Designing a minibinder against ribonuclease VapC

The binder covers a largely helical surface of ribonuclease VapC from a Thermoleophilaceae bacterium, where aromatic and small nonpolar side chains lie among charged ones and short stretches of loop. Every structure and outcome described here is a computational prediction, and none comes from an assay.

Target sequence: MISPDTSVLIAGFVPTHPFHSRAARRLAAVRRDGRLVAHTLAETYAVLTAPGGPYRAGPEAVVDYLEQFLGRPPAALSGSAYADHVRRLSRLALVGGAVYDALIALTATDAGATLVSLDRRAARSYRACGVEAELLN

Starting binder sequence: METVEEIFLRAKQAFEENPDFHEEAMEYYWEVVDEYIEDYDGDDDEDEREELREAFEFRLDTLYRYYLFRDQ

The starting binder has three helices and no reliably predicted position on the target. It is the first incumbent, meaning the best design so far, on which each variant is built and against which it is judged. Mutations always refer to the binder.

The first variant is E54G/E57V, and its predicted effect is negative. Both mutations remove acids from the third helix, and glycine tends to loosen a helix. Neither design docks convincingly, so no particular contact can be blamed.

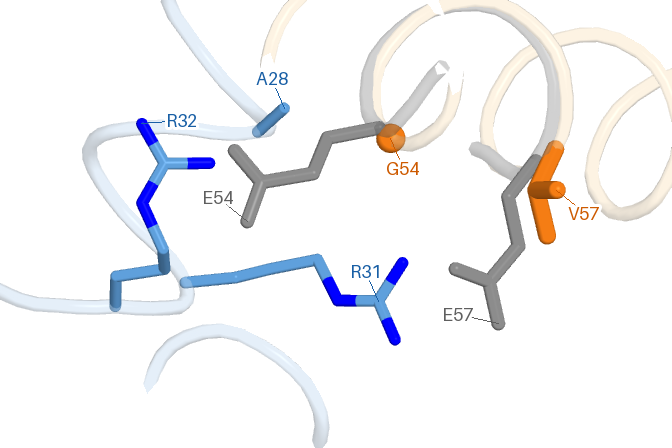
E54G/E57V near target Ala28, Arg31 and Arg32, with old side chains in gray, new ones in orange and target residues in blue. The close-ups each come from a single predicted structure, whose polar contacts are dashed; the text goes by what most predictions agree on, which may be fewer bonds.

E48D/Y66M is predicted to be harmless, though no help. It shortens an acid and swaps an aromatic ring for a flexible chain, both in the third helix. The binding mode remains uncertain, and the incumbent stays.

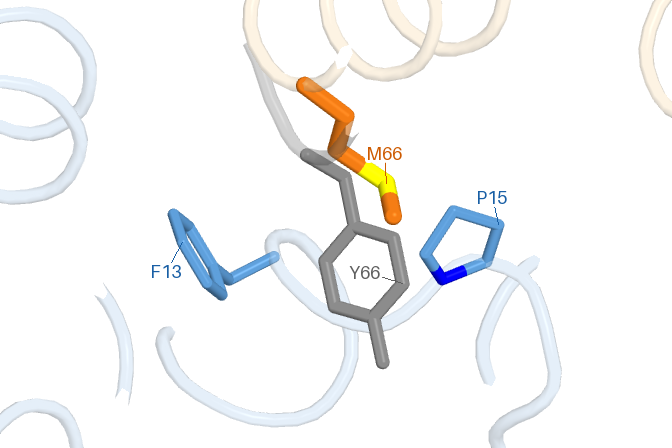
Y66M with target Phe13 and Pro15.

With L52V/F58N, computed binding goes down. The third helix loses hydrophobic bulk and gains two residues less inclined to be helical, although there is no dependable pose in which to check either explanation.

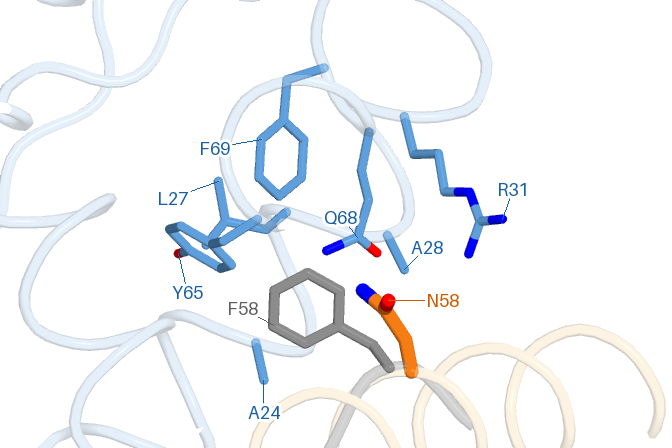
F58N among target Ala24, Leu27, Ala28, Arg31, Tyr65, Gln68 and Phe69.

F8M/F58M is predicted to be harmful. Methionine keeps these positions in the first and third helices nonpolar but lacks a flat, rigid ring. The placement is still unresolved, and the two substitutions cannot be separated.

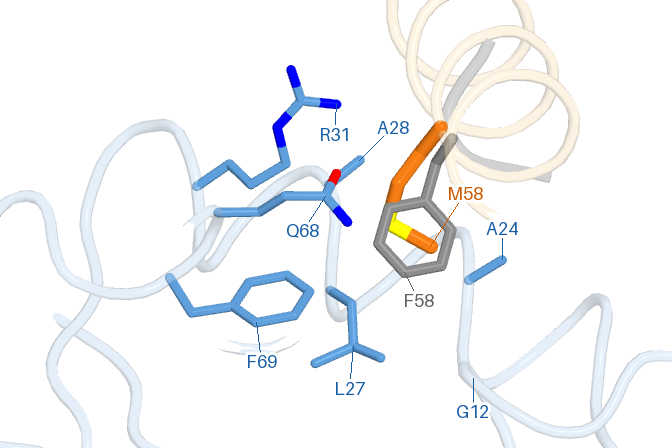
F58M with target Gly12, Ala24, Leu27, Ala28, Arg31, Gln68 and Phe69.

Predicted affinity falls with E54F/F58A, which in effect moves a phenylalanine one turn back along the third helix. No credible interface emerges. The starting design has now beaten three variants lacking its Phe58, a hint that the ring matters, though each carries a second mutation.

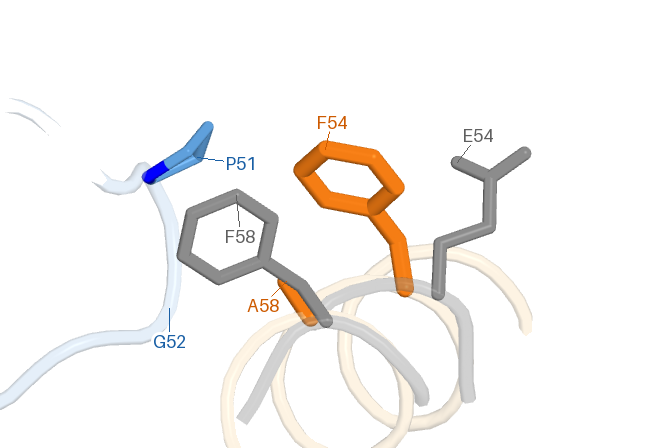
E54F/F58A near target Pro51 and Gly52, with the old binder laid onto the new pose.

For E54G/L63F, the predicted effect is negative. Glycine again interrupts the third helix, this time alongside a larger hydrophobic residue farther down. Lost helix stability is a possible cause, but the docking is too uncertain to say more.

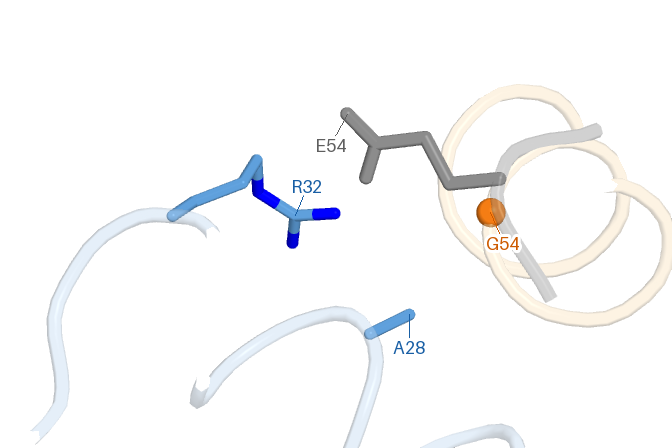
E54G beside target Ala28 and Arg32.

T62L/R65K sends computed binding down. Binder position 62 loses its hydroxyl group while position 65 stays positively charged. With no trustworthy complex before or after, contacts offer no explanation.

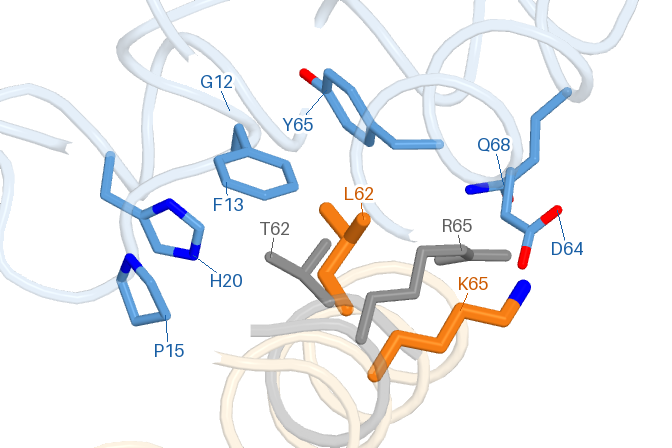
T62L/R65K near target Gly12, Phe13, Pro15, His20, Asp64, Tyr65 and Gln68.

R59K/F69N is predicted to be harmful. Lysine keeps the charge of arginine with fewer hydrogen-bonding options, and asparagine makes the end of the third helix more polar. The binder still finds no definite site.

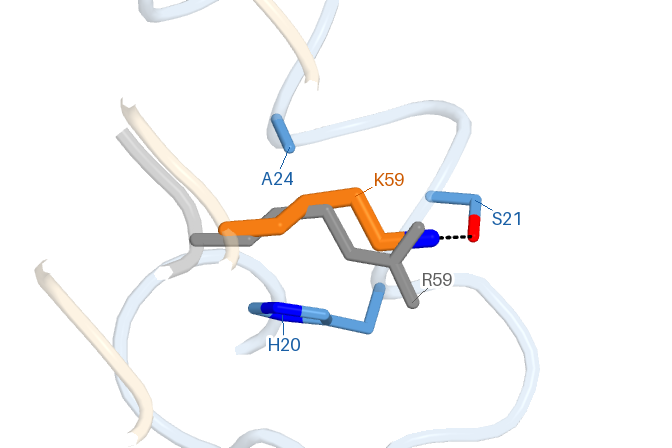
R59K with target His20, Ser21 and Ala24.

A55T/F69A leaves predicted affinity about where it was. This variant does settle into a pose, with binder Thr55 against target Arg25 and binder Ala69 just grazing target Gly58 and Ala61. A clearer placement brings no computed advantage here, and neither mutation is kept.

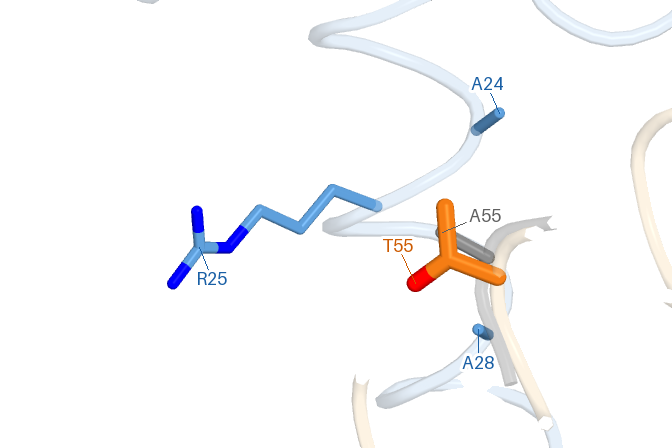
A55T with target Ala24, Arg25 and Ala28.

With A55R/F58K, predicted affinity falls. Two positive charges replace nonpolar residues on one side of the third helix. They might be unwelcome near the target's arginines, but without a reliable pose that is conjecture.

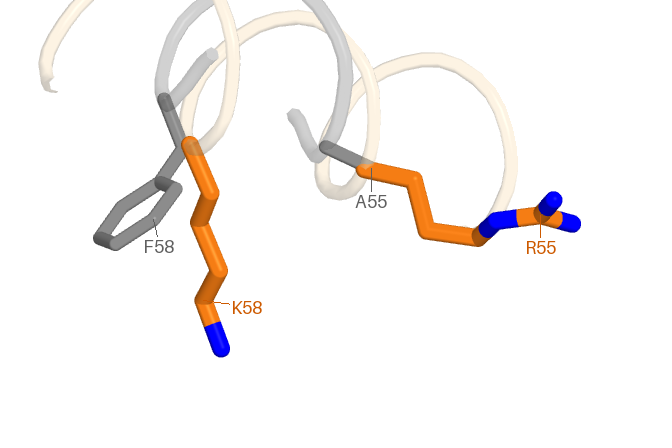
A55R/F58K, with the old binder laid onto the new pose and no target residue near enough to draw.

The predicted effect of R59S/R65Y is negative. Two arginines leave the third helix, one for a small polar residue and one for an aromatic. Neither design has a well-defined interface, so the cost cannot be assigned to either mutation.

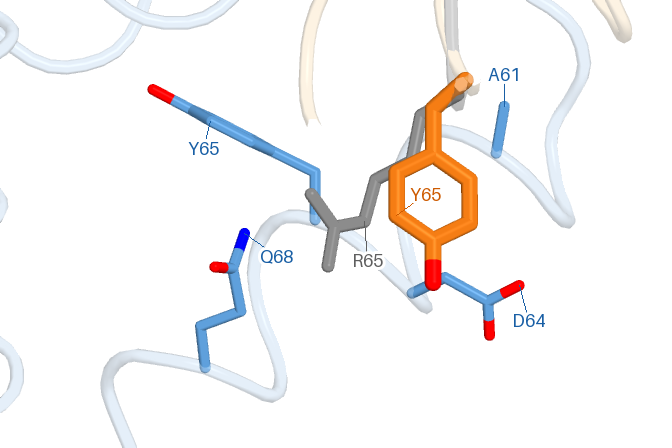
R65Y near target Ala61, Asp64, Tyr65 and Gln68.

A55T/R65F is predicted to be helpful, and becomes the incumbent. Where the starting design had no firm placement, binder Thr55 now rests on target Ala24 and Arg25, and binder Phe65 lies across target Asp64, Tyr65 and Gln68. The third helix thus bridges two target helices. A nonpolar ring plausibly suits the surface around target Tyr65 better than arginine does. Still, the credit belongs to the pair: A55T gave no gain with F69A, and an aromatic at position 65 gave none with R59S.

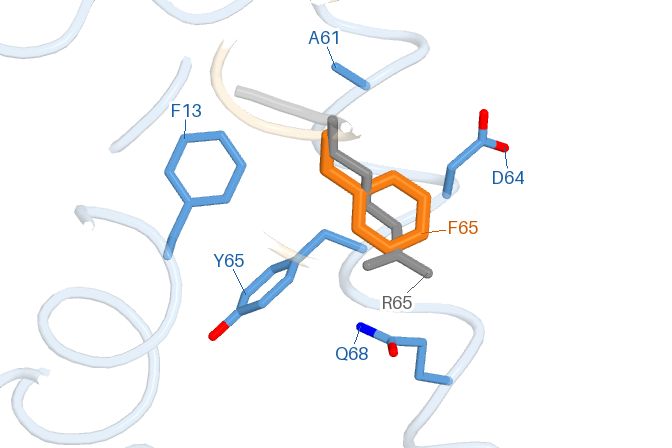
R65F with target Phe13, Ala61, Asp64, Tyr65 and Gln68.

Computed binding goes down sharply with F8V/E54R. In the incumbent, binder Phe8 leans on target His20 and binder Glu54 forms a salt bridge with target Arg32. The variant loses its defined pose altogether. Valine probably cannot reach as far as the ring, and arginine would turn an attraction into a repulsion. Either could account for the loss.

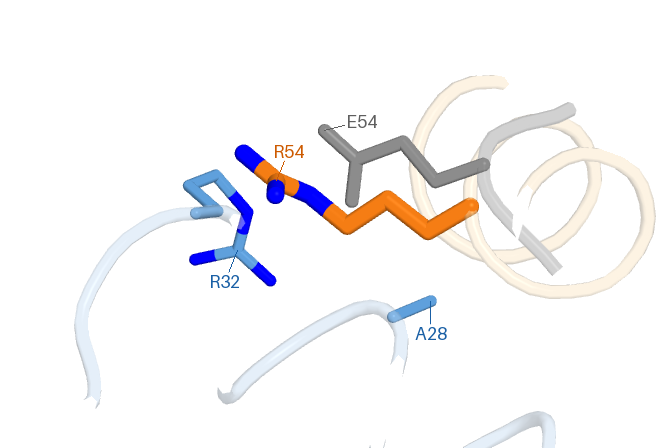
E54R beside target Ala28 and Arg32, with the variant laid onto the earlier design's pose.

K12V/F69A raises predicted affinity by a large margin, and both mutations carry forward. Binder position 12, in the first helix, only brushes target Pro15 before and after, and gives up a faint touch on target Thr16. At position 69, the binder's phenylalanine sat on target Ala61, whereas alanine meets target Ala57 and makes a backbone-to-backbone hydrogen bond with target Gly58.

The smaller residue may let the helix end approach this loop, and contacts elsewhere shift too. Binder Phe58 leaves target Gly12 and picks up Gln68, while binder Thr62 gains packing on target Tyr65 and a hydrogen bond to Gln68. F69A brought no gain in its earlier pairing, so its value may depend on Phe65 or Val12 in the binder.

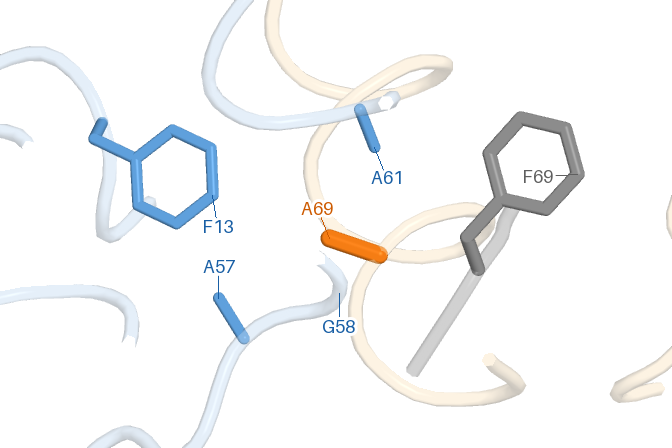
F69A with target Phe13, Ala57, Gly58 and Ala61.

For V33M/Q72E, the predicted effect is positive, making this the new incumbent. Binder position 33, in the second helix, has no consistent target contact in either form. The binder's terminal Gln72 touched target Gly58 and hydrogen-bonded to the backbone of Ala61. Glu72 keeps those interactions, packs against target Glu60 and Ala61, and adds a bond to the Glu60 backbone. Binder Glu5 also gains a hydrogen bond to target Ser21.

A carboxylate suits the exposed backbone amides at the start of a helix, which may outweigh the like charge of target Glu60. An indirect contribution from binder Met33 remains possible.

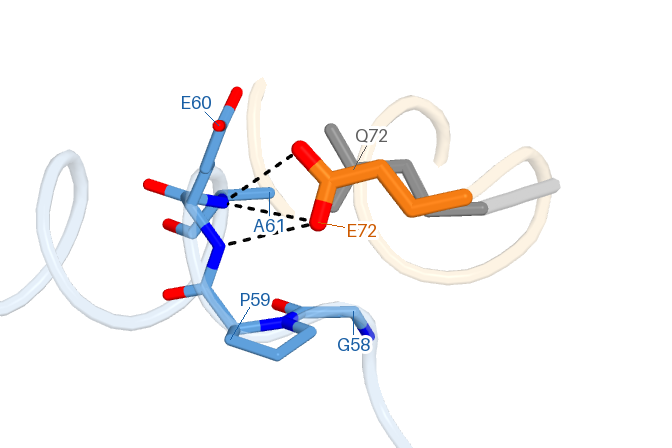
Q72E with target Gly58, Pro59, Glu60 and Ala61.

E57L/Y66W is predicted to be very harmful. Binder position 57 barely reaches target Arg31 either way, and binder Trp66 covers the same target residues as the tyrosine did: Phe13, Val14 and Pro15. These local contacts explain little, but the hydrogen bond from binder Thr62 to target Gln68 disappears. The larger ring may nudge the helix out of place, or removing an acid near target Arg31 may cost some electrostatic attraction.

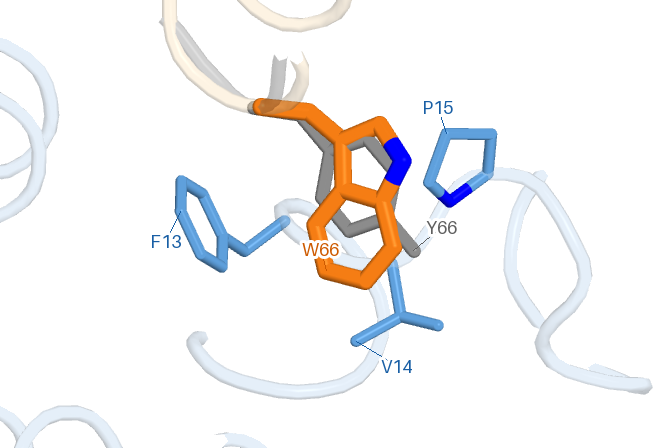
Y66W with target Phe13, Val14 and Pro15.

With R59N/A69Y, computed binding goes down. Binder Arg59 hydrogen-bonded to target His20 and packed on Ser21 and Ala24, while the shorter asparagine only skims His20 and Ala24. Binder Tyr69 contacts target Glu60, Ala61 and Asp64, hydrogen-bonding to the last, but gives up the backbone bond to Gly58.

Binder Thr55 also loses its packing, and Glu5 trades its hydrogen bond to target Ser21 for simple contact. New packing by binder Val12 on target Pro15 and binder Phe58 on target Gly12 evidently does not compensate. The pattern suggests that the whole binder has shifted.

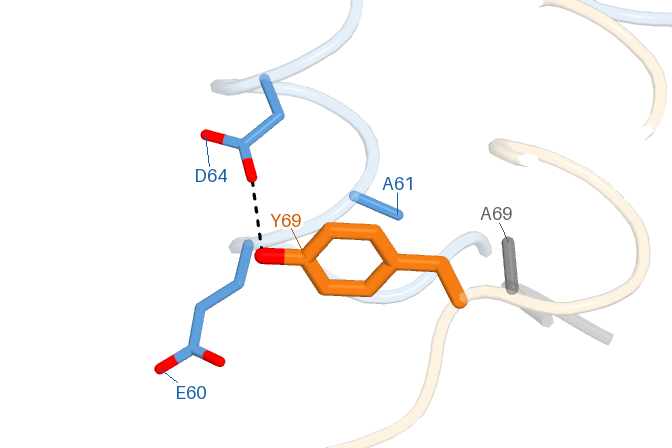
A69Y with target Glu60, Ala61 and Asp64, the old binder laid onto the new pose.

Predicted affinity falls steeply with F58I/T62F. Binder Phe58 reached target Ala24, Leu27, Ala28, Arg31, Tyr65, Gln68 and Phe69, and isoleucine retains only Ala24, Ala28 and Arg31. Binder Phe62 takes over much of the vacated surface, but loses the threonine's contact with target Phe13 and its hydrogen bond to Gln68. Binder Arg59 gains packing on target His20, to little avail. Covering similar residues from the next helical turn apparently cannot replace the original ring and hydroxyl.

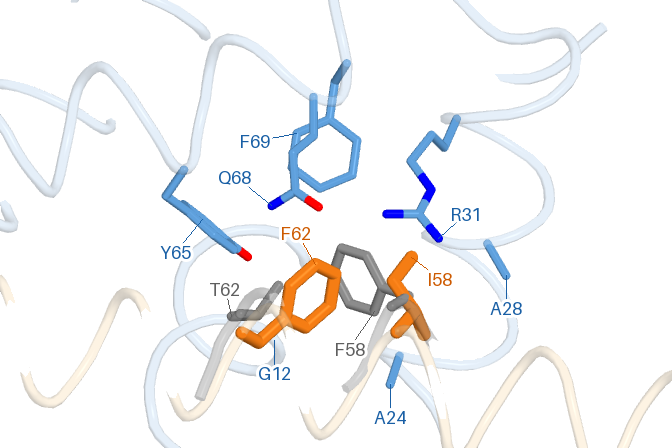
F58I/T62F among target Gly12, Ala24, Ala28, Arg31, Tyr65, Gln68 and Phe69.

The best design overall carries K12V/V33M/A55T/R65F/F69A/Q72E. Its predicted binding is far stronger than that of the start, and its modelled interface is well defined.

Final binder sequence: METVEEIFLRAVQAFEENPDFHEEAMEYYWEVMDEYIEDYDGDDDEDEREELRETFEFRLDTLYFYYLARDE

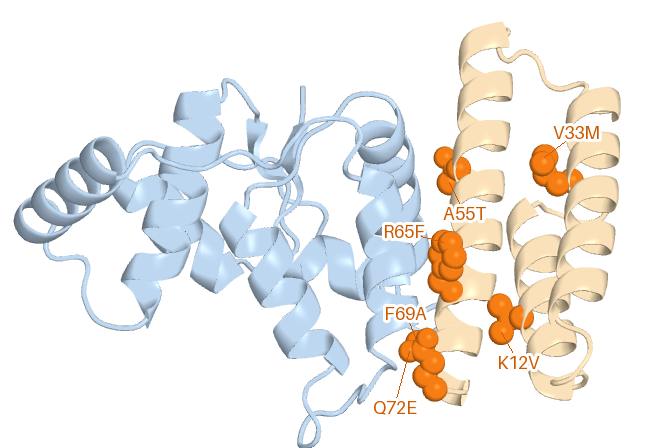
The final complex, with the target in pale blue, the binder in pale orange and side chains that differ from the start as orange spheres.

The predictions favor a binder whose third helix lies across this surface, with Phe58 in the hydrophobic patch between target Ala24, Leu27, Tyr65 and Phe69, and the small, polar Thr62 bonding to target Gln68. Around that center they favor aromatic rings: binder Phe65 by target Tyr65, binder Tyr66 on the target's Phe13 to Pro15 stretch, and binder Phe8 on target Pro15 and His20. Binder Thr55 and Leu63 add packing on target Ala24 and Pro15, respectively.

At the edges, the favored design pairs binder Glu51, Glu54 and Asp61 with target Arg25, Arg32 and Arg31, respectively, and uses the long Arg59 to reach target His20. It ends with a small residue at position 69 and an acid at 72, both bonding to target backbone between Gly58 and Ala61.

Because mutations came in pairs, the cautions for individual positions are inferences. The predictions argue against replacing the binder's rings at 8 and 58, putting glycine or positive charge at 54, shortening Arg59, and adding bulk at 62, 66 or 69.